# Mutating a nanobody against SH3 and cysteine-rich domain-containing protein 3-like

The target was SH3 and cysteine-rich domain-containing protein 3-like, from jawed vertebrates.

Target sequence, possibly a single domain of the protein: GPQCSSPPPLFRQGKIGEKIGYFPPNFIIRVRAGERVHKVTRSFVGNREIGQITLKKDQIVVQKGEEVNGYVKVYTGRKVGLFPVGFLQEI

Starting nanobody, numbered sequentially rather than by an antibody scheme: QVQLQESGGGLVQAGGSLRLSCAASGRTDSIQVTAWFRQTPGKEREFVAAILKRGDVTLYADSVKGRLTISRGNAKNTVSLQMNVLKPDDTAVYYCAASSRLRLKRPDYWGQGTQVTVSS

Predicted structure:
Amino acid sequence: GPQCSSPPPLFRQGKIGEKIGYFPPNFIIRVRAGERVHKVTRSFVGNREIGQITLKKDQIVVQKGEEVNGYVKVYTGRKVGLFPVGFLQEI
Amino acid sequence: QVQLQESGGGLVQAGGSLRLSCAASGRTDSIQVTAWFRQTPGKEREFVAAILKRGDVTLYADSVKGRLTISRGNAKNTVSLQMNVLKPDDTAVYYCAASSRLRLKRPDYWGQGTQVTVSS
């Protein structure tokens, strides 16, 4: 995400179109050592009131922590939220 | 199959820059992910960066903190790693890797590696 409401990978580098380094970062994802990366296999509309995140099929996310009750915290490069583990495939 | 050849490694002083390139040949249209890994002696290979075919999504190890940029090169079937503000800790053999499936773990193909040495 842009600025203060996101976890801070403070650099927003990546390639969007033919420009480099200085674009909105929605295609740039930071991964800490040991974290698993997944593709979303089924779209899901999350209930924001309970911390769930809405994602579409084929989005790429990073798993933050372990599954609890069928949900796992995921990071999209901009947002964090809970997502059904059954709709994720590790890549 | 797919063959990968890295280039651009070398010796550079701390704070300097290098640009690594990975040229793919063979059945390159099947590649879904191209990635860079690095390895220092006595340690396991460490993920550095990846670029996915779909949507040009890029992923970076948090340890490189925006100093490294993966992108597609101008030459056909190339992927570049621009490395800025290099530190001695970035010294490693850098490997290009690729997979024909959307997969970061256990890539299907590896290059032979290119040495990057960052001196103080």
């Amino acid at each position: 995400g842009p600025q203060c409401s996101s976890p801070p990978p403070l650099f927003r580098q990546g390639k969007i179109g033919e420009k480099i380094g200085y674009f909105p970062p929605n295609f740039i994802i930071r991964v800490r050592a040991g974290e698993r990366v997944h593709k979303v296999t089924r779209s899901f509309v999350g209930n924001r009131e309970i911390g769930q995140i809405t994602l579409k099929k084929d989005q790429i996310v990073v798993q933050k922590g372990e599954e609890v009750n069928g949900y796992v915290k995921v990071y999209t490069g901009r947002k964090v939220g809970l997502f059904p583990v059954g709709f994720l495939q590790e890549i | 199959q797919v063959q990968l050849q890295e280039s651009g490694g070398g010796l550079v002083q701390a704070g300097g820059s290098l640009r690594l390139s990975c040229a793919a040949s063979g059945r390159t249209d099947s590649i879904q992910v191209t990635a860079w890994f690095r390895q220092t002696p006595g340690k396991e290979r460490e993920f550095v960066a990846a670029i996915l075919k779909r949507g040009d999504v890029t992923l970076y190890a948090d340890s490189v903190k925006g100093r490294l940029t993966i992108s597609r090169g101008n030459a056909k079937n190339t992927v570049s790693l621009q490395m800025n503000v290099l530190k001695p800790d970035d010294t490693a053999v850098y490997y290009c890797a690729a997979s024909s499936r959307l997969r970061l773990k256990r890539p299907d193909y590896w290059g032979q590696g290119t040495q990057v040495t960052v001196s103080s």

All structures, and all verdicts on whether a mutation strengthened, weakened or maintained binding, came from computation rather than measurement.

## 1. Leu52Ala

Leu52Ala, in the nanobody's CDR2, gave a predicted loss of binding relative to the starting design. The leucine had rested against Ile60, on a strand of the target, whereas alanine hardly reached it. New contacts formed elsewhere, from binder Val57 to target Phe27 and Ile29 and from binder Leu102 to target Ile60, but apparently did not make up for the shorter side chain. The starting sequence remained the working design.

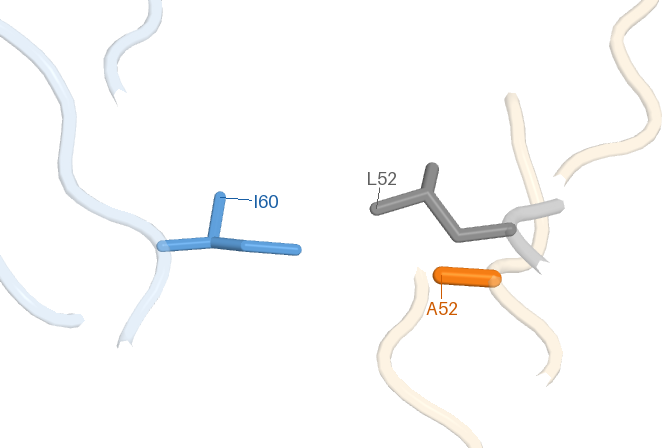
Leu52Ala beside target Ile60, with the old side chain in gray, the new one in orange and the target residue in blue. Each close-up shows one of several predicted models, with close polar atoms joined by dashes; some don't hold up in repeat predictions, and the text doesn't count them.

## 2. Leu52Phe

The Leu52Phe mutant was also expected to be a weaker binder. Phenylalanine kept the contact with target Ile60 and reached Ile91 as well. The nanobody shifted, bringing its Val57 against target Ile29 and its Lys65 against target Arg30. These added contacts do not explain the loss, though the two mutants together suggest that leucine's intermediate size suited the site.

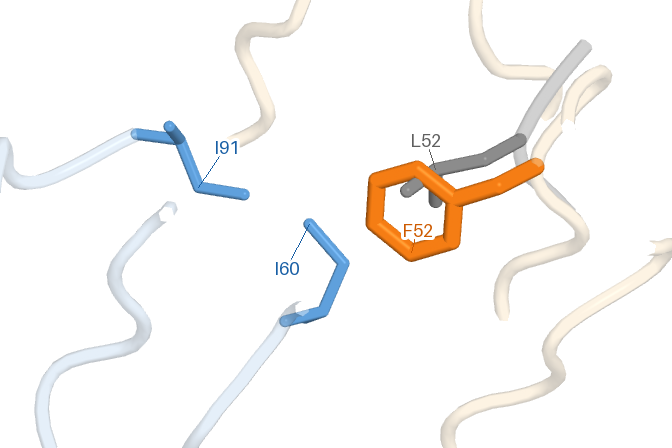
Leu52Phe with target Ile60 and Ile91.

## 3. Val57Phe/Leu104Glu

Combining Val57Phe in CDR2 with Leu104Glu in CDR3 produced a large predicted loss. In the working design, Val57 touched target Ile60, and Leu104 lay against target Val37 and Ile91. The mutant could not be placed reliably on the target. Either the added bulk or the new charge might have disturbed these nonpolar contacts, and this pair alone could not say which.

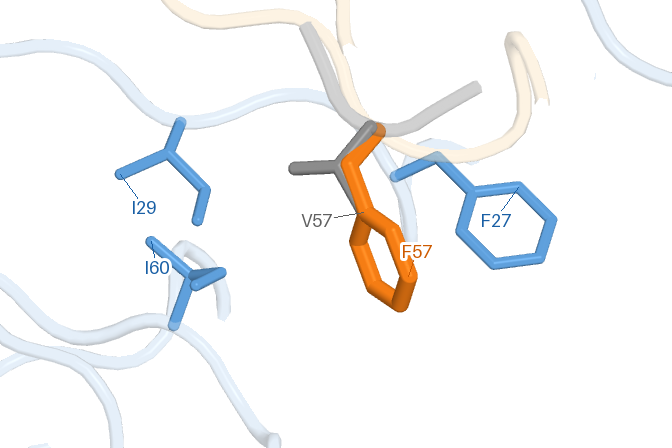
Val57Phe overlaid on the earlier design's pose, with target Phe27, Ile29 and Ile60.

## 4. Leu104Glu

On its own, Leu104Glu was still expected to make a much weaker binder. Again no dependable binding arrangement emerged. A carboxylate is costly to strip of water, and the target's Val37 and Ile91 side chains offer it no hydrogen bonds in return, which probably explains the preference for leucine. This mutation was enough for a large loss, leaving the effect of Val57Phe unknown.

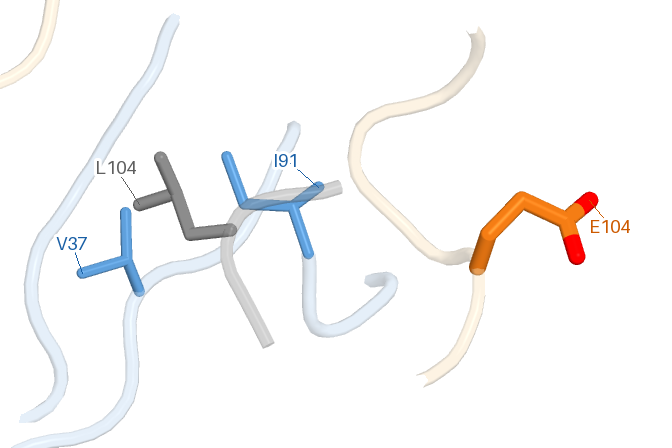
Leu104Glu superimposed on the earlier pose, next to target Val37 and Ile91.

## 5. Leu59Gln

A large predicted loss followed Leu59Gln in CDR2. Leucine had nestled against Ile29, Val31 and Val37, a hydrophobic cluster on the target's strands, and with glutamine the structure of the complex became uncertain. A polar amide presumably found few partners among these hydrocarbon side chains.

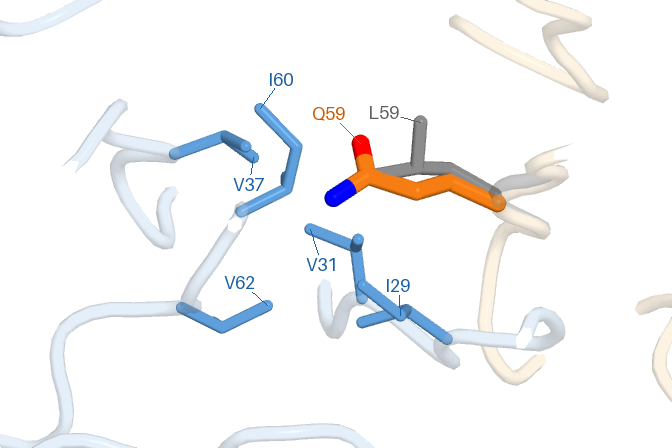
Leu59Gln placed on the earlier pose among target Ile29, Val31, Val37, Ile60 and Val62.

## 6. Leu59Phe

Leu59Phe likewise brought a large predicted loss. No trustworthy model showed how the ring would meet target Ile29, Val31 and Val37. Because phenylalanine is also hydrophobic, the result suggests that shape mattered too: a broad, rigid ring may not fit where a branched leucine did.

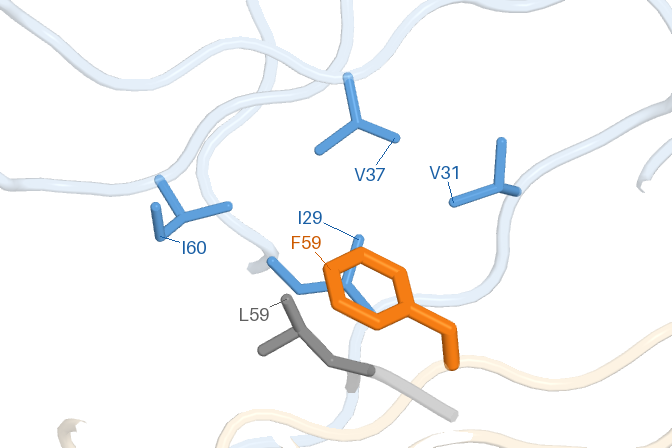
Leu59Phe with target Ile29, Val31, Val37 and Ile60.

## 7. Gly55Gln

Gly55Gln, in CDR2, delivered a large predicted gain, and this mutant became the working design. Glycine had only grazed target Phe27, while glutamine lay against target Ile60. Binder Val57 also gained contacts with target Phe27 and Ile29. In exchange, binder Arg54 lost its packing and salt bridge with target Asp58, and binder Leu59 lost touch with target Val37.

Although glutamine has a polar tip, its methylene groups can cover a nonpolar surface. That coverage and the new Val57 contacts plausibly outweighed the salt bridge, which often contributes little when exposed to water.

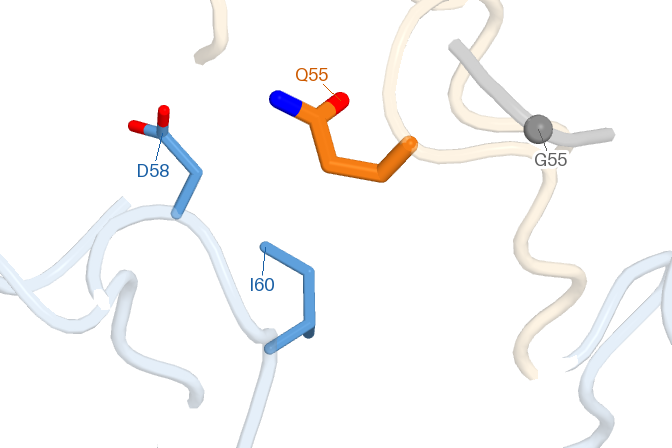
Gly55Gln near target Asp58 and Ile60, with the previous binder overlaid on the new pose.

## 8. Asp56Asn/Leu59Met

The CDR2 double mutant Asp56Asn/Leu59Met was expected to bind more weakly than the new working design and was set aside. Asn56 kept the aspartate's backbone hydrogen bond to target Phe27 but not its contact with target Asn26. Met59 still touched target Ile29, while trading Val31 for Val37 and Ile60. The nanobody also moved, and its Val57 came away from target Phe27. Neither mutation could be blamed individually.

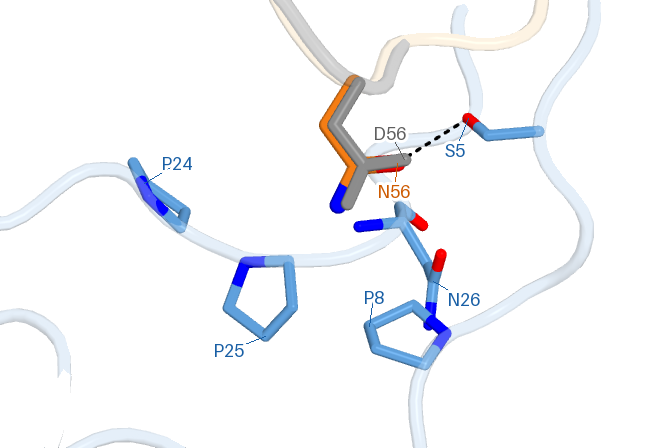
Asp56Asn with target Ser5, Pro8, Pro24, Pro25 and Asn26, the previous binder superimposed on the new pose.

## 9. Asp56Gly

Asp56Gly yielded a predicted gain and joined Gly55Gln in the working design. Aspartate had leaned on target Asn26 and made a backbone hydrogen bond to Phe27, whereas glycine only brushed target Phe23, Pro24, Pro25 and Phe27. These lighter contacts do not account for the gain. The aspartate side chain seemed dispensable, and removing it may have let the loop settle more comfortably.

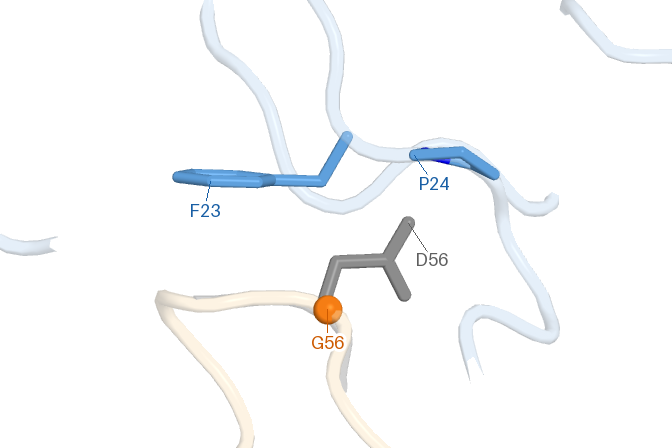
Asp56Gly near target Phe23 and Pro24, with the previous binder laid over the new pose.

## 10. Leu104Arg

With Leu104Arg, the nanobody was expected to be a much weaker binder. Leucine had been in contact with target Ile91, and the mutant had no well-defined position on the target. Since both glutamate and arginine had fared badly here, the likely problem was replacing a hydrophobic side chain with a charged one of either sign.

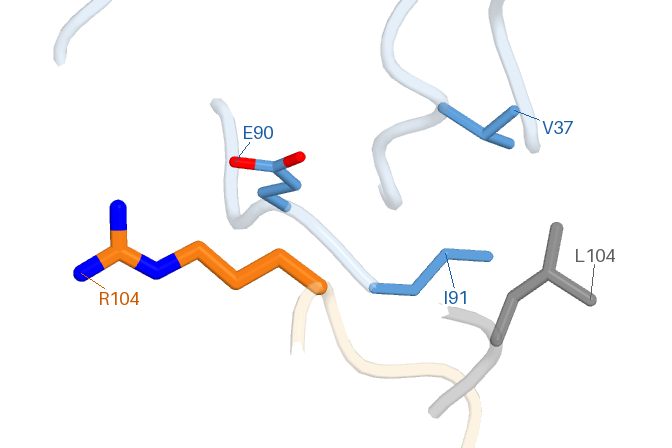
Leu104Arg overlaid on the earlier pose, with target Val37, Glu90 and Ile91.

## 11. Leu102Tyr

Leu102Tyr, in CDR3, led to a predicted loss and was not kept. Leucine had spanned target Lys39 and Ile91, but tyrosine held on to Lys39 alone. A new hydrogen bond from binder Gln55 to the backbone of target Asp58 did not rescue the mutant. The longer, flatter side chain seemed less able to meet both of leucine's partners at once.

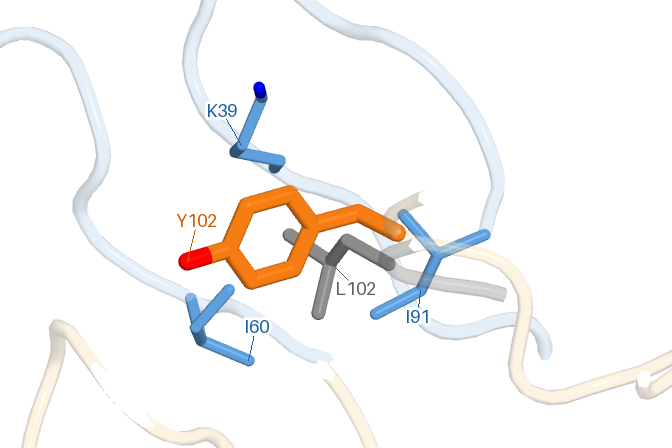
Leu102Tyr with target Lys39, Ile60 and Ile91.

## 12. Lys53Trp/Arg106Glu

The Lys53Trp/Arg106Glu mutant was expected to be a stronger binder, and both mutations were carried forward. Neither original residue had made a lasting contact with the target. Trp53, in CDR2, now just skimmed target Leu10, while Glu106, in CDR3, still had no steady partner there. The nanobody repositioned, and its Leu59 regained contact with target Val37.

The benefit may have been indirect, through loop shape or a lower positive charge, and could not be assigned to either mutation alone.

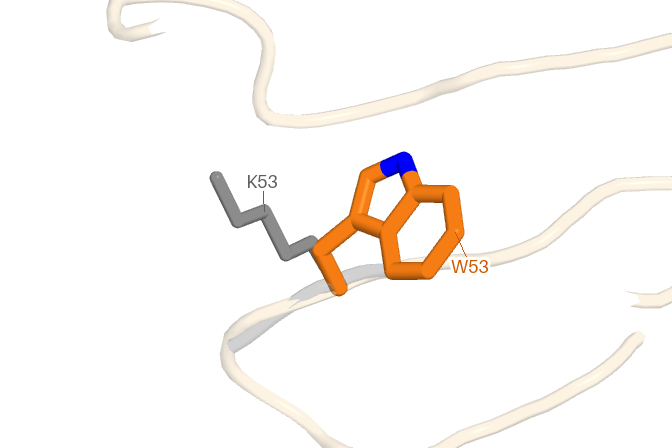
Lys53Trp with the previous binder overlaid on the new pose and no target residue near enough to draw.

## 13. Arg54Lys

Arg54Lys, in CDR2, left predicted binding essentially unchanged, so the working design kept its arginine. That residue now made only a glancing contact with target Leu10. Lysine made no persistent contact, and the binding orientation shifted. Exchanging one positive side chain for another probably mattered little at such a loosely engaged position.

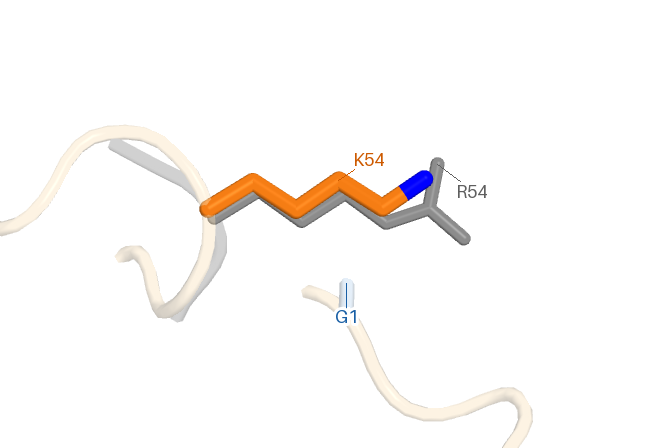
Arg54Lys with target Gly1.

## 14. Leu59Trp/Lys105Arg

Leu59Trp/Lys105Arg caused a large predicted loss. Leu59 had been seated on target Ile29, Val31 and Val37, while Lys105, in CDR3, formed a salt bridge with target Glu90 and a backbone hydrogen bond with Ile91. The mutant complex was too uncertain to interpret. Tryptophan was the likelier cause, given the earlier result with phenylalanine and the charge that arginine preserves, but neither mutation was tested alone.

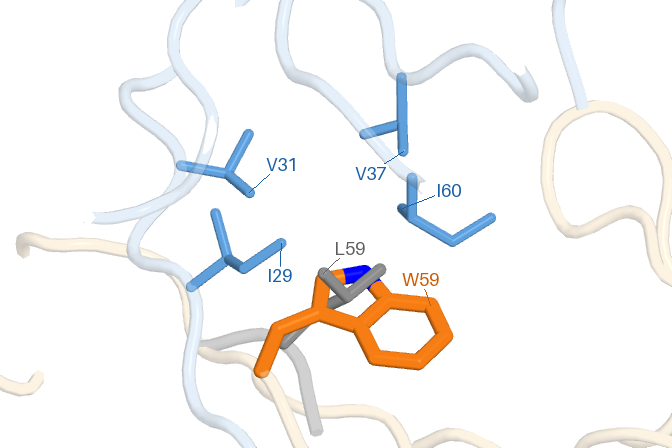
Leu59Trp set on the earlier pose, with target Ile29, Val31, Val37 and Ile60.

## 15. Val57Asn

A much weaker binder was expected from Val57Asn. Valine had been pressed against target Ile29, whereas asparagine met target Ile60 in a shifted complex. Binder Leu59 also lost its contact with Ile29, and binder Lys105 lost its backbone hydrogen bond to target Ile91. Valine is nonpolar and favors an extended backbone, so it may have helped hold this stretch of CDR2 in line with the target's strand.

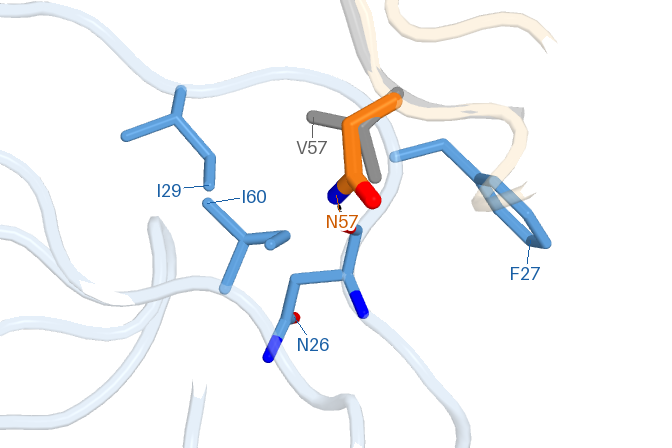
Val57Asn among target Asn26, Phe27, Ile29 and Ile60.

## 16. Arg54Pro/Leu102Lys

For Arg54Pro/Leu102Lys, the predicted loss was large. Pro54 lacked the arginine's faint contact with target Leu10, and Lys102 scarcely reached target Lys39 and Ile91, both of which leucine had covered. The nanobody moved, and its Gln55 left target Ile60. The new lysine may have been repelled by Lys39, and proline may have distorted CDR2, but their effects could not be separated.

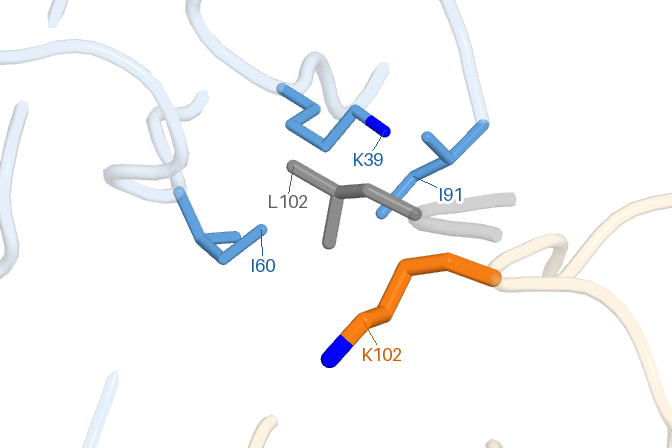
Leu102Lys with target Lys39, Ile60 and Ile91.

## 17. Leu59Tyr

Leu59Tyr resulted in a large predicted loss. Where leucine had fitted against target Ile29, Val31 and Val37, tyrosine gave no credible model of the complex. Every mutant with an aromatic residue at position 59 had behaved this way, supporting the idea that the site accommodated rings poorly.

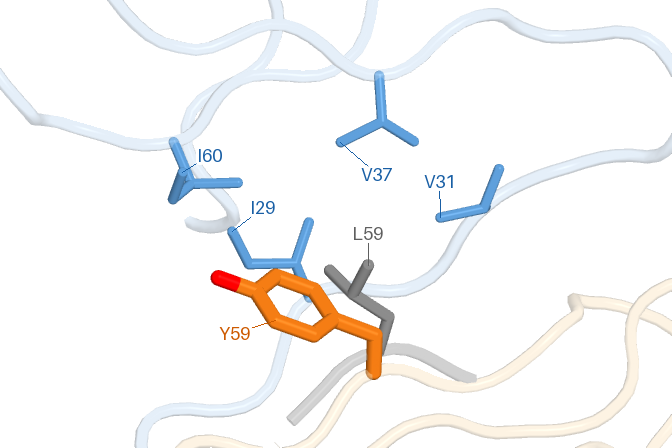
Leu59Tyr superimposed on the earlier pose, with target Ile29, Val31, Val37 and Ile60.

## 18. Gln55Tyr/Gly56Arg

Gln55Tyr/Gly56Arg was expected to bind about as well as the working design and was not adopted. Tyr55 retained the glutamine's contact with target Ile60 and added Lys39 and Asp58. Gly56 by this stage formed a backbone hydrogen bond with target Phe27, and Arg56 preserved it. Broader contact thus brought no predicted gain, although opposing effects of the two mutations could have cancelled.

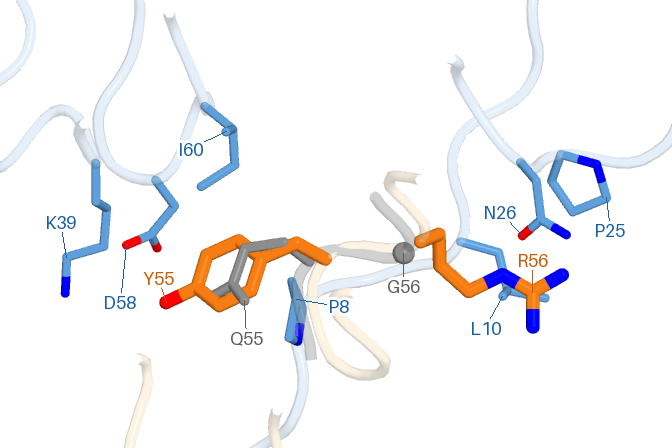
Gln55Tyr/Gly56Arg with target Pro8, Leu10, Pro25, Asn26, Lys39, Asp58 and Ile60.

## The final design

The best design was mutant 12, which carried Lys53Trp/Gly55Gln/Asp56Gly/Arg106Glu relative to the start. It was expected to be a much stronger binder than the starting nanobody, and its interface was modelled with confidence.

Final sequence: QVQLQESGGGLVQAGGSLRLSCAASGRTDSIQVTAWFRQTPGKEREFVAAILWRQGVTLYADSVKGRLTISRGNAKNTVSLQMNVLKPDDTAVYYCAASSRLRLKEPDYWGQGTQVTVSS

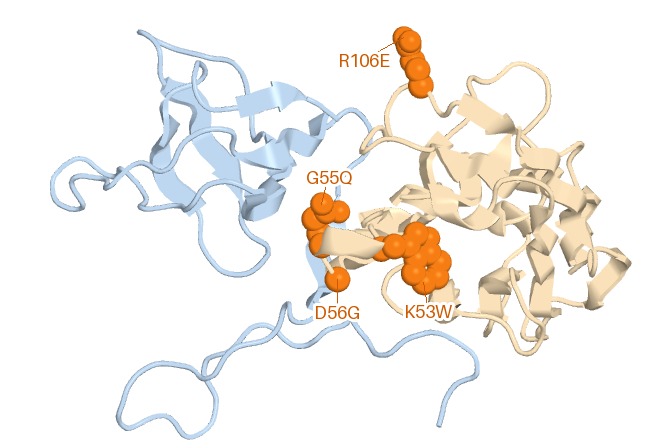
The whole final complex, with the target in pale blue, the binder in pale orange and the side chains that differ from the start as orange spheres.

## What the predictions favor

The predictions favored a binder that paired its backbone with the target's strand from Phe27 to Val31. Binder Gly56, Thr58, Tyr60 and Asp62 supplied those hydrogen bonds. Alongside them, the framework residues Phe47, Tyr60 and Asp62 rested on target Val31, Ile28 and Arg32, respectively. Binder Lys105 added a salt bridge to target Glu90 and a backbone bond to Ile91, though its contribution was never isolated.

The clearest preference was for medium-sized aliphatic side chains over the target's hydrophobic surface. In CDR2, that meant Leu59 on target Ile29, Val31 and Val37, Val57 on Ile29, and Leu52 on Ile60. In CDR3, it meant Leu102 on target Lys39 and Ile91, and Leu104 on Val37 and Ile91. Binder position 55 appeared to benefit from a side chain long enough to reach target Ile60, and glycine was preferred to aspartate at 56. Position 54 tolerated lysine, and Trp53 and Glu106 were favored as a pair despite little direct contact.

The changes to avoid, according to these predictions, were an aromatic ring or a polar amide at binder position 59, a charge at 104, asparagine at 57, alanine or phenylalanine at 52, and tyrosine or possibly lysine at 102.